The target was the acyl carrier protein from Desulfovibrionaceae.

Target sequence: MQQKTPEEFLQFLADVLMYDEAPLAMQEPFPALVFDSTGKLMLAAAVEQEYGFSLSLDDLVSCRTPGEVYELINKRA

Starting nanobody, numbered sequentially along the chain: QVQLVETGGGLVQPGGSLRLSCTASGFTFIIRAVTWYRQAPGKQRELVAVINLKFNVTNYTDSVRGRFTISRDNTKNMVYLQMNSLKPEDTAVYYCNVNRGDSWGQGTQVTVSS

Predicted complex (target, then binder):
Amino acid sequence: MQQKTPEEFLQFLADVLMYDEAPLAMQEPFPALVFDSTGKLMLAAAVEQEYGFSLSLDDLVSCRTPGEVYELINKRA
Amino acid sequence: QVQLVETGGGLVQPGGSLRLSCTASGFTFIIRAVTWYRQAPGKQRELVAVINLKFNVTNYTDSVRGRFTISRDNTKNMVYLQMNSLKPEDTAVYYCNVNRGDSWGQGTQVTVSS
Repeated sequence: MQQKTPEEFLQFLADVLMYDEAPLAMQEPFPALVFDSTGKLMLAAAVEQEYGFSLSLDDLVSCRTPGEVYELINKRA
Repeated sequence: QVQLVETGGGLVQPGGSLRLSCTASGFTFIIRAVTWYRQAPGKQRELVAVINLKFNVTNYTDSVRGRFTISRDNTKNMVYLQMNSLKPEDTAVYYCNVNRGDSWGQGTQVTVSS
């Protein structure tokens, strides 16, 4: 699987989480209402489809920023 | 004004099946995701299943995984929740929600009892 650039990854997250009010940033915390339980379930499913491995809700609860999710995915790839 | 109508609930024995339907109207936006929630008396509303229609991916909370299936009928612009192997703990009013919005329908009652 080709690794996304940071910009491609931020757009992937925005699409998955349906967040288009402001650009996401790798080092800024997710907006709280965006990265709730529903958002985490959507993201876990999208990651499994895109990258072929499963993330748990526990994996995602430890992530506060898009950058932390990016690094988590890269460790598993 | 978004209108959501949930149908398909009913009384069923343990081990039985039901299929819920979600119909949305009264809007000009594109539906990008549908989420099912449920609420039992005296409990908080809890997440059940989600479908992201852009990526055509689904996910479920652990308590229903393997028993429930969320799906889409593109020709009728409807989303379904197929519930198999129903248990008494699935008893609740079931609600659908679109695009993680603030609009809610009346819900549909599911009762699993001998």

Every structure and binding outcome here was computed, and none was measured.

Trial 1 put proline in place of the binder's Asn59 and threonine in place of Asn99. With these mutations, binding was predicted to weaken. In CDR2, Asn59 had hydrogen-bonded to the backbone of target Leu41 and rested against Leu41 and Ala45, while Asn99 in CDR3 only grazed target Met18. Proline cannot donate such a bond, which may explain why no reliable complex emerged.

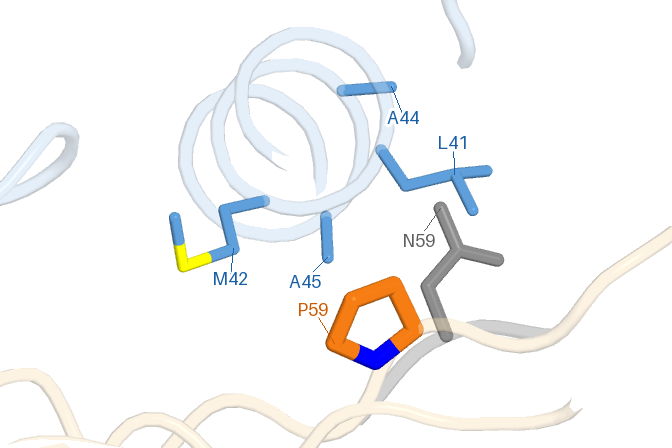
Proline in place of Asn59 near target Leu41 and Ala45, with the old side chain gray, the new one orange and target residues blue. In every panel, a dashed line is a polar contact in that particular model; the discussion ignores those that don't recur across predictions.

Trial 2 put leucine in place of Asn52 and glutamate in place of Lys54, both in CDR2. Predicted affinity rose above that of the starting design. Leu52 traded a hydrogen bond to the backbone of target Val16 for nonpolar contact with Met42. Glu54 made no lasting contact, giving up a salt bridge to target Asp15. The new hydrophobic packing may have outweighed these losses, and both mutations were kept.

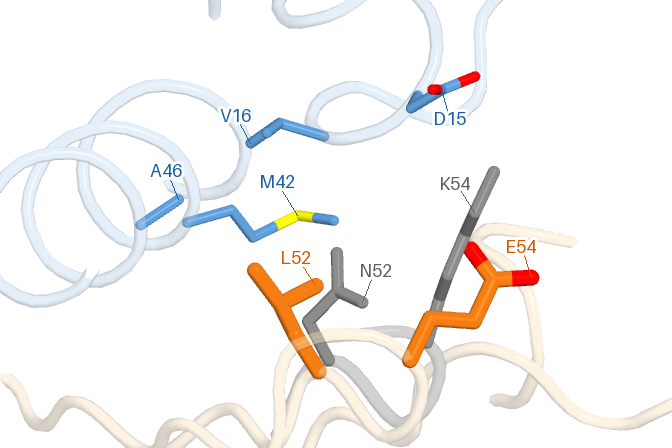
Leucine in place of Asn52 and glutamate in place of Lys54, with target Asp15, Val16 and Met42.

Trial 3 put isoleucine in place of Phe55 and glutamate in place of Arg100. The target was expected to be held far more weakly. Phe55 in CDR2 had covered target Phe12, Asp15 and Val16. Arg100 in CDR3 had formed a salt bridge with target Asp36 and hydrogen bonds to the backbone of Leu17 and Val34. No dependable pose remained, plausibly because glutamate would repel Asp36.

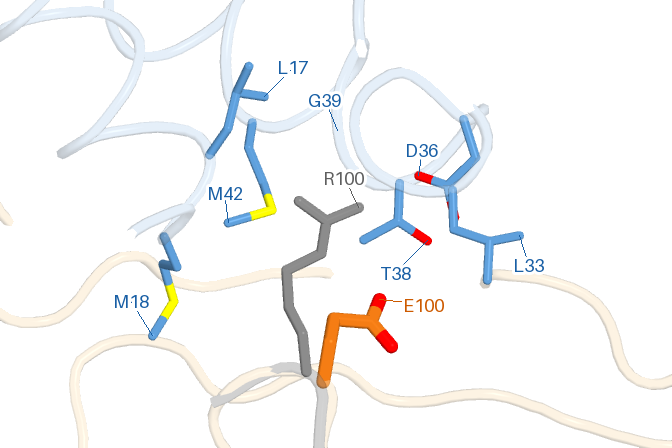
Glutamate in place of Arg100, overlaid on the earlier pose near target Met18 and Asp36.

Trial 4 put glutamate in place of Arg32 and arginine in place of Asn59. Modelled binding weakened sharply. Arg32 in CDR1 had lain against target Met18, and glutamate would bring negative charge toward an already acidic surface. Arginine may also have been too long for the site at target Leu41 and Ala45. Without a trustworthy pose, either explanation remained possible.

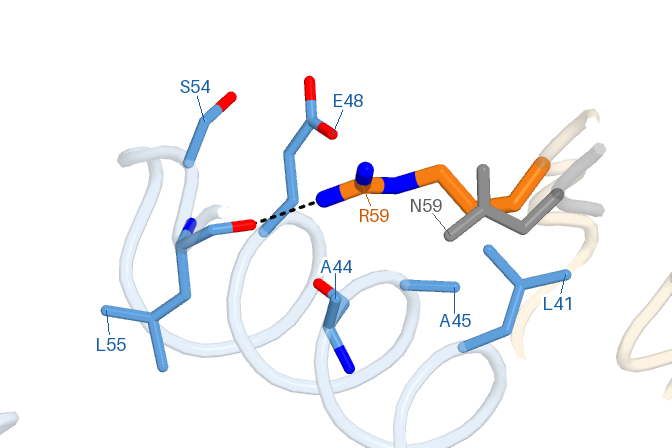
Arginine in place of Asn59, with target Leu41, Ala45 and Glu48.

Trial 5 put methionine in place of Asn59 and tryptophan in place of Arg100. Predicted affinity sank far below that of the best design so far, and the binder could not be placed reliably. Tryptophan could in principle touch target Met18 and Met42, as arginine had, but offered no charge for Asp36. Methionine could not reproduce the hydrogen bond from Asn59.

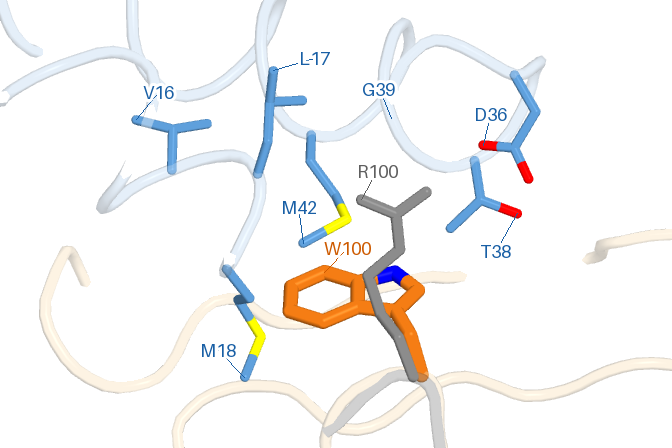
Tryptophan in place of Arg100, overlaid on the earlier pose near target Met18, Asp36 and Met42.

Trial 6 put serine in place of Val57 and lysine in place of Arg100. The target was expected to be held far more tightly. Lys100 retained the salt bridge to target Asp36, hydrogen-bonded to the backbone of Leu33 and Val34, and lay against Met18, Thr38 and Met42. In CDR2, Ser57 touched target Ala45 and Gln49 just as valine had, while Leu52 and Phe55 now reached Ala46, although Asn59 lost its hydrogen bond. The slimmer side chains may have allowed closer seating, and both were carried forward.

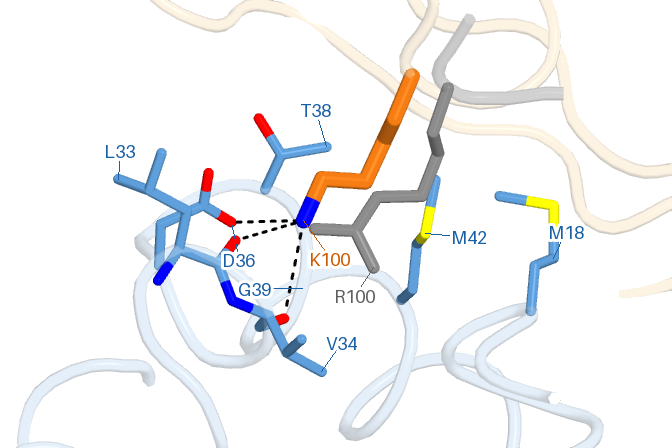
Lysine in place of Arg100, with target Leu33, Val34 and Asp36.

Trial 7 put serine in place of Phe29 and aspartate in place of Asn59. Binding was predicted to weaken greatly. Position 29 in CDR1 made no stable target contact before or after. Asp59 still touched target Leu41 and Ala45 but brought its negative charge close to Glu48. Repulsion was a likely cause, though an indirect effect on CDR1 could not be excluded.

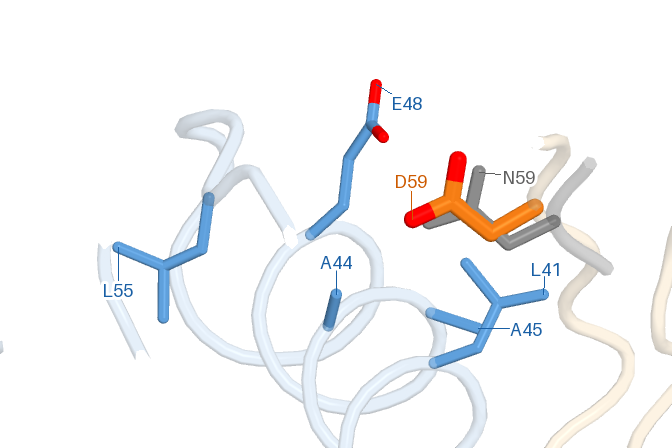
Aspartate in place of Asn59, with target Leu41, Ala45 and Glu48.

Trial 8 put tyrosine in place of Phe55 and arginine in place of Ser57. Computed affinity fell well below that of the best design so far. Tyr55 exchanged contact with target Asp15 for Gln49, and Arg57 added a hydrogen bond to Gln49. Meanwhile Lys100 lost its bond to target Leu33, and Asn59 left Ala45 but regained its bond to Leu41. These shifts did not clearly explain so large a decline.

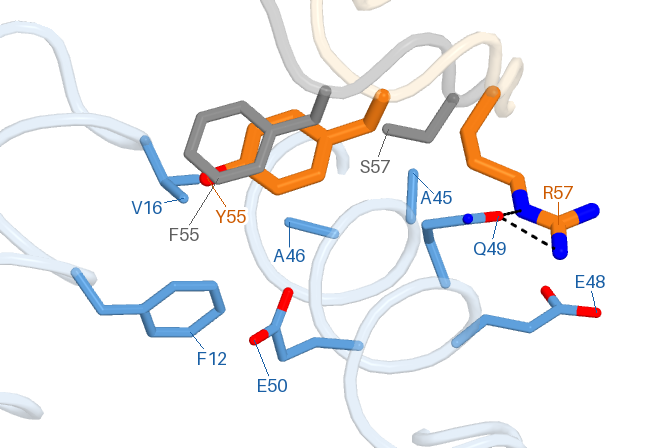
Tyrosine in place of Phe55 and arginine in place of Ser57, with target Phe12, Val16, Ala45 and Gln49.

Trial 9 put tyrosine in place of Val50 and tryptophan in place of Asn59. The predicted hold on the target became much looser. Val50 in CDR2 had fitted against target Leu41 and Met42, with Asn59 also touching Leu41. Two large rings probably crowded this helical surface, and no convincing complex was found.

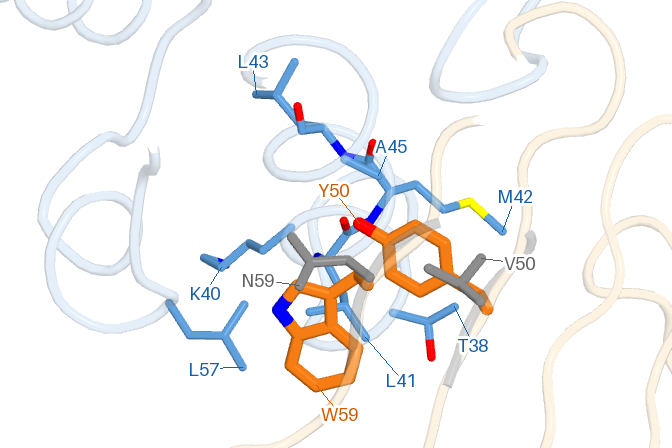
Tyrosine in place of Val50 and tryptophan in place of Asn59, overlaid on the earlier pose near target Leu41, Met42 and Ala45.

Trial 10 put glycine in place of Asn56 and leucine in place of Asn99. Modelled binding weakened markedly, leaving the pose uncertain. Asn56 in CDR2 had only brushed target Gln49, and Asn99 had rested on Met18, a reasonable partner for leucine. The contacts therefore offered little explanation.

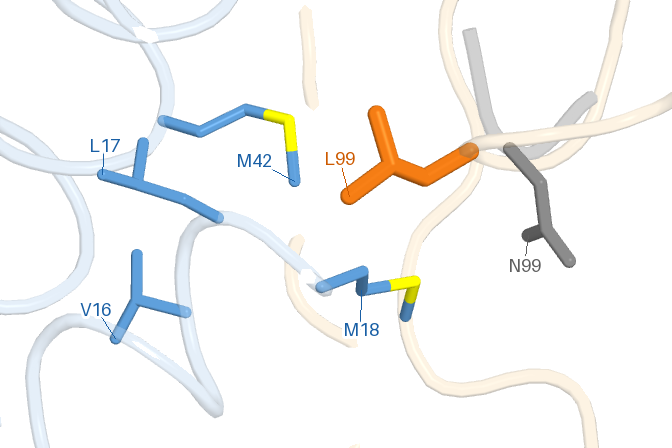
Leucine in place of Asn99, with target Met18 and Met42.

Trial 11 put valine in place of Arg32 and methionine in place of Lys100. Predicted affinity dropped far below that of the best design so far. In that design, Arg32 had a salt bridge to target Asp20 and a hydrogen bond to the backbone of Asp15. Losing these along with the pairing of Lys100 with target Asp36 probably explained the lack of a reliable pose.

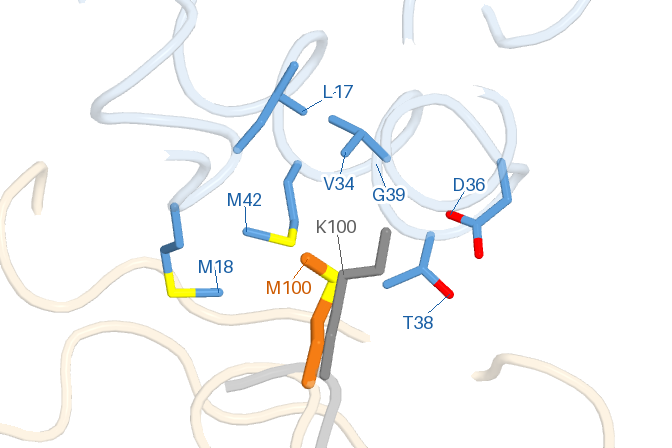
Methionine in place of Lys100, with target Met18, Val34 and Asp36.

Trial 12 put tyrosine in place of Ser57 and methionine in place of Lys100. The target was expected to be held much more weakly, and no credible arrangement emerged. Methionine resembles lysine in shape but lacks the ammonium group that had engaged target Asp36 and the nearby backbone. Tyrosine may also have been too bulky beside target Ala45 and Gln49.

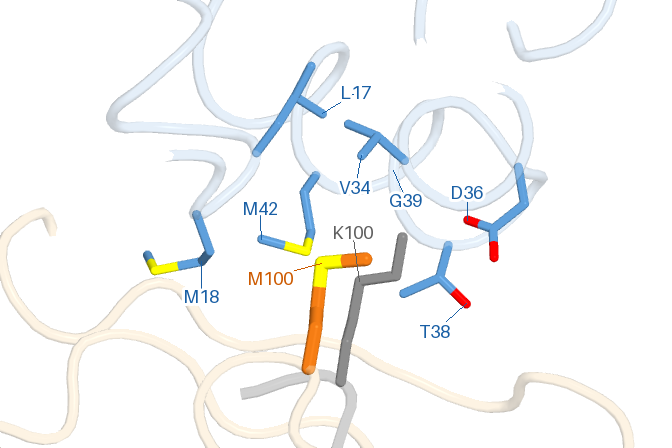
Methionine in place of Lys100, with target Asp36, Thr38 and Met42.

Trial 13 put valine in place of Ser57 and glycine in place of Lys100. Binding was predicted to weaken severely, with no settled pose. Valine had sat against target Ala45 and Gln49 in earlier designs. Glycine was thus the likelier cause, since it removed both the charge facing target Asp36 and the carbon chain lying along Met18 and Met42.

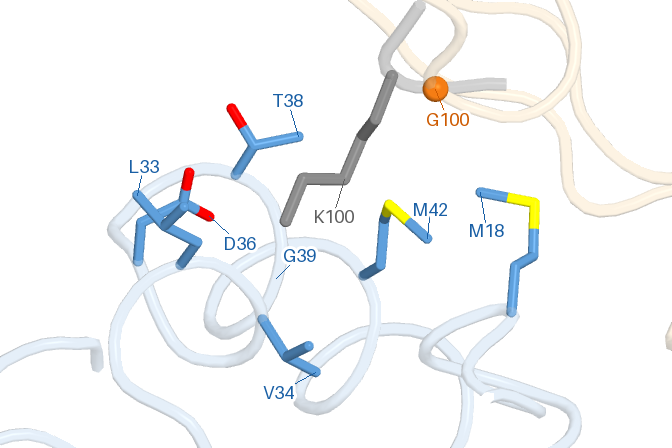
Glycine in place of Lys100, with target Met18, Asp36 and Met42.

Trial 14 put tyrosine in place of Val50 and leucine in place of Asn59. Computed affinity sank far beneath that of the best design so far. Leucine is much smaller than the tryptophan of trial 9, yet the complex was again uncertain. This cast suspicion on fitting Tyr50 against target Leu41 and Met42, without clearing Leu59.

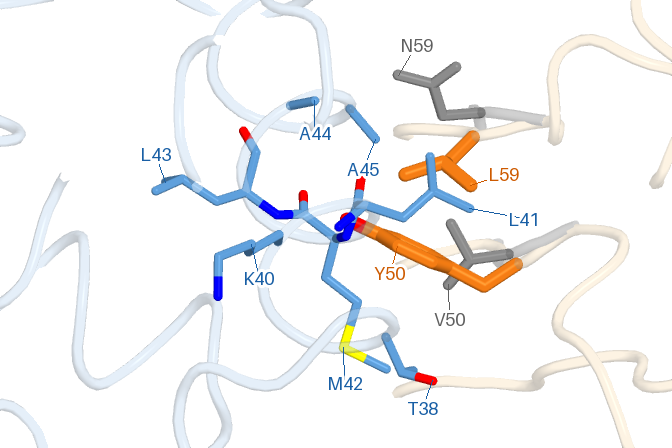
Leucine in place of Asn59 and tyrosine in place of Val50, overlaid on the earlier pose near target Leu41, Met42 and Ala45.

Trial 15 put valine in place of Phe55 and phenylalanine in place of Asn59. The predicted grip on the target slackened greatly, and no reliable pose was found. Valine was probably too short to span target Phe12, Asp15, Val16 and Ala46 as the ring had, while Phe59 may have crowded Leu41 and Ala45.

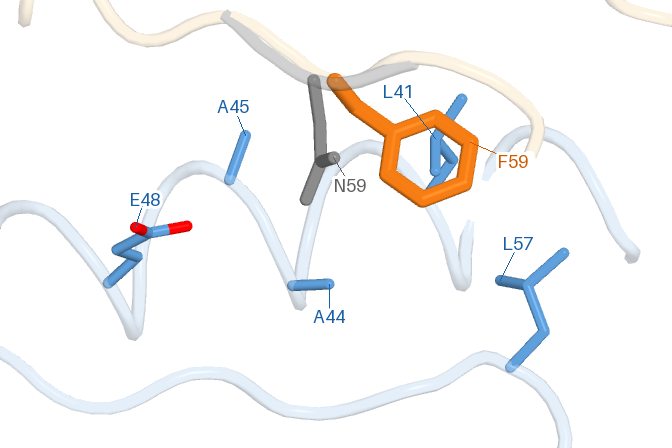
Phenylalanine in place of Asn59, overlaid on the earlier pose near target Leu41, Ala45 and Glu48.

Trial 16 put valine in place of Asn56 and alanine in place of Ser57. Binding was predicted to strengthen. Val56 only skimmed target Gln49, as asparagine had, and Ala57 retained contact with Ala45 and Gln49. The unchanged contacts did not explain the gain, though a methyl group may suit target Ala45 better than a hydroxyl does. Both mutations were kept.

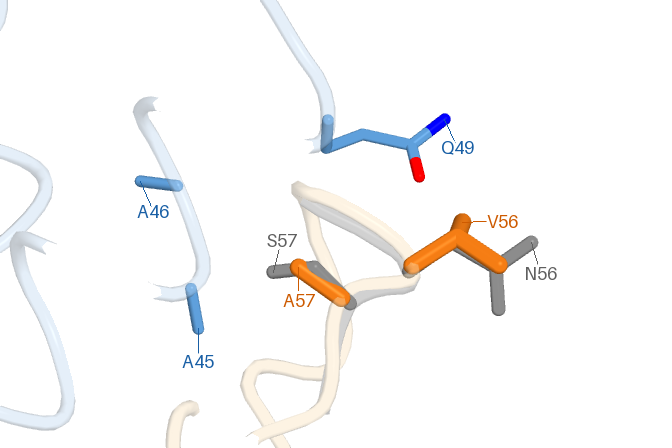
Alanine in place of Ser57 and valine in place of Asn56, with target Ala45, Ala46 and Gln49.

This variant was the best overall, carrying Leu52, Glu54, Val56, Ala57 and Lys100. Its interface was modelled with confidence, and it was predicted to bind far better than the starting design.

Final sequence: QVQLVETGGGLVQPGGSLRLSCTASGFTFIIRAVTWYRQAPGKQRELVAVILLEFVATNYTDSVRGRFTISRDNTKNMVYLQMNSLKPEDTAVYYCNVNKGDSWGQGTQVTVSS

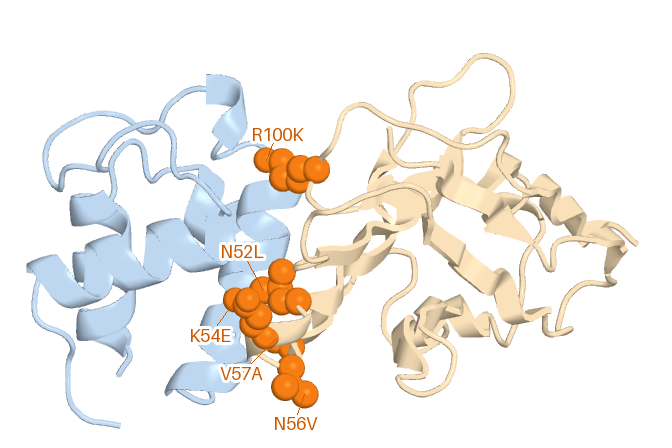
The whole final complex, with the target pale blue, the binder pale orange and the side chains that differ from the start as orange spheres.

The predictions favored a positive side chain at binder position 100, with lysine in the best design, to meet target Asp36 and the backbone of Leu33 and Val34. In CDR2 they favored nonpolar Val50 and Leu52 against target Met42, Phe55 over Phe12 and Val16, a small residue at 57 against Ala45, and compact, neutral Asn59 beside Leu41. Binder Arg32, Ala33 and Asn99 met target Met18, while framework Tyr37 hydrogen-bonded to target Thr38 and framework Leu47 touched Ser37, Thr38 and Leu41.

They disfavored losing the positive charge at 32 or 100, placing an acid near target Glu48, adding bulk at 50, 57 or 59, and replacing Phe55 or Asn99. Because every trial paired two mutations, these preferences were inferred from the overall pattern, and none was established singly.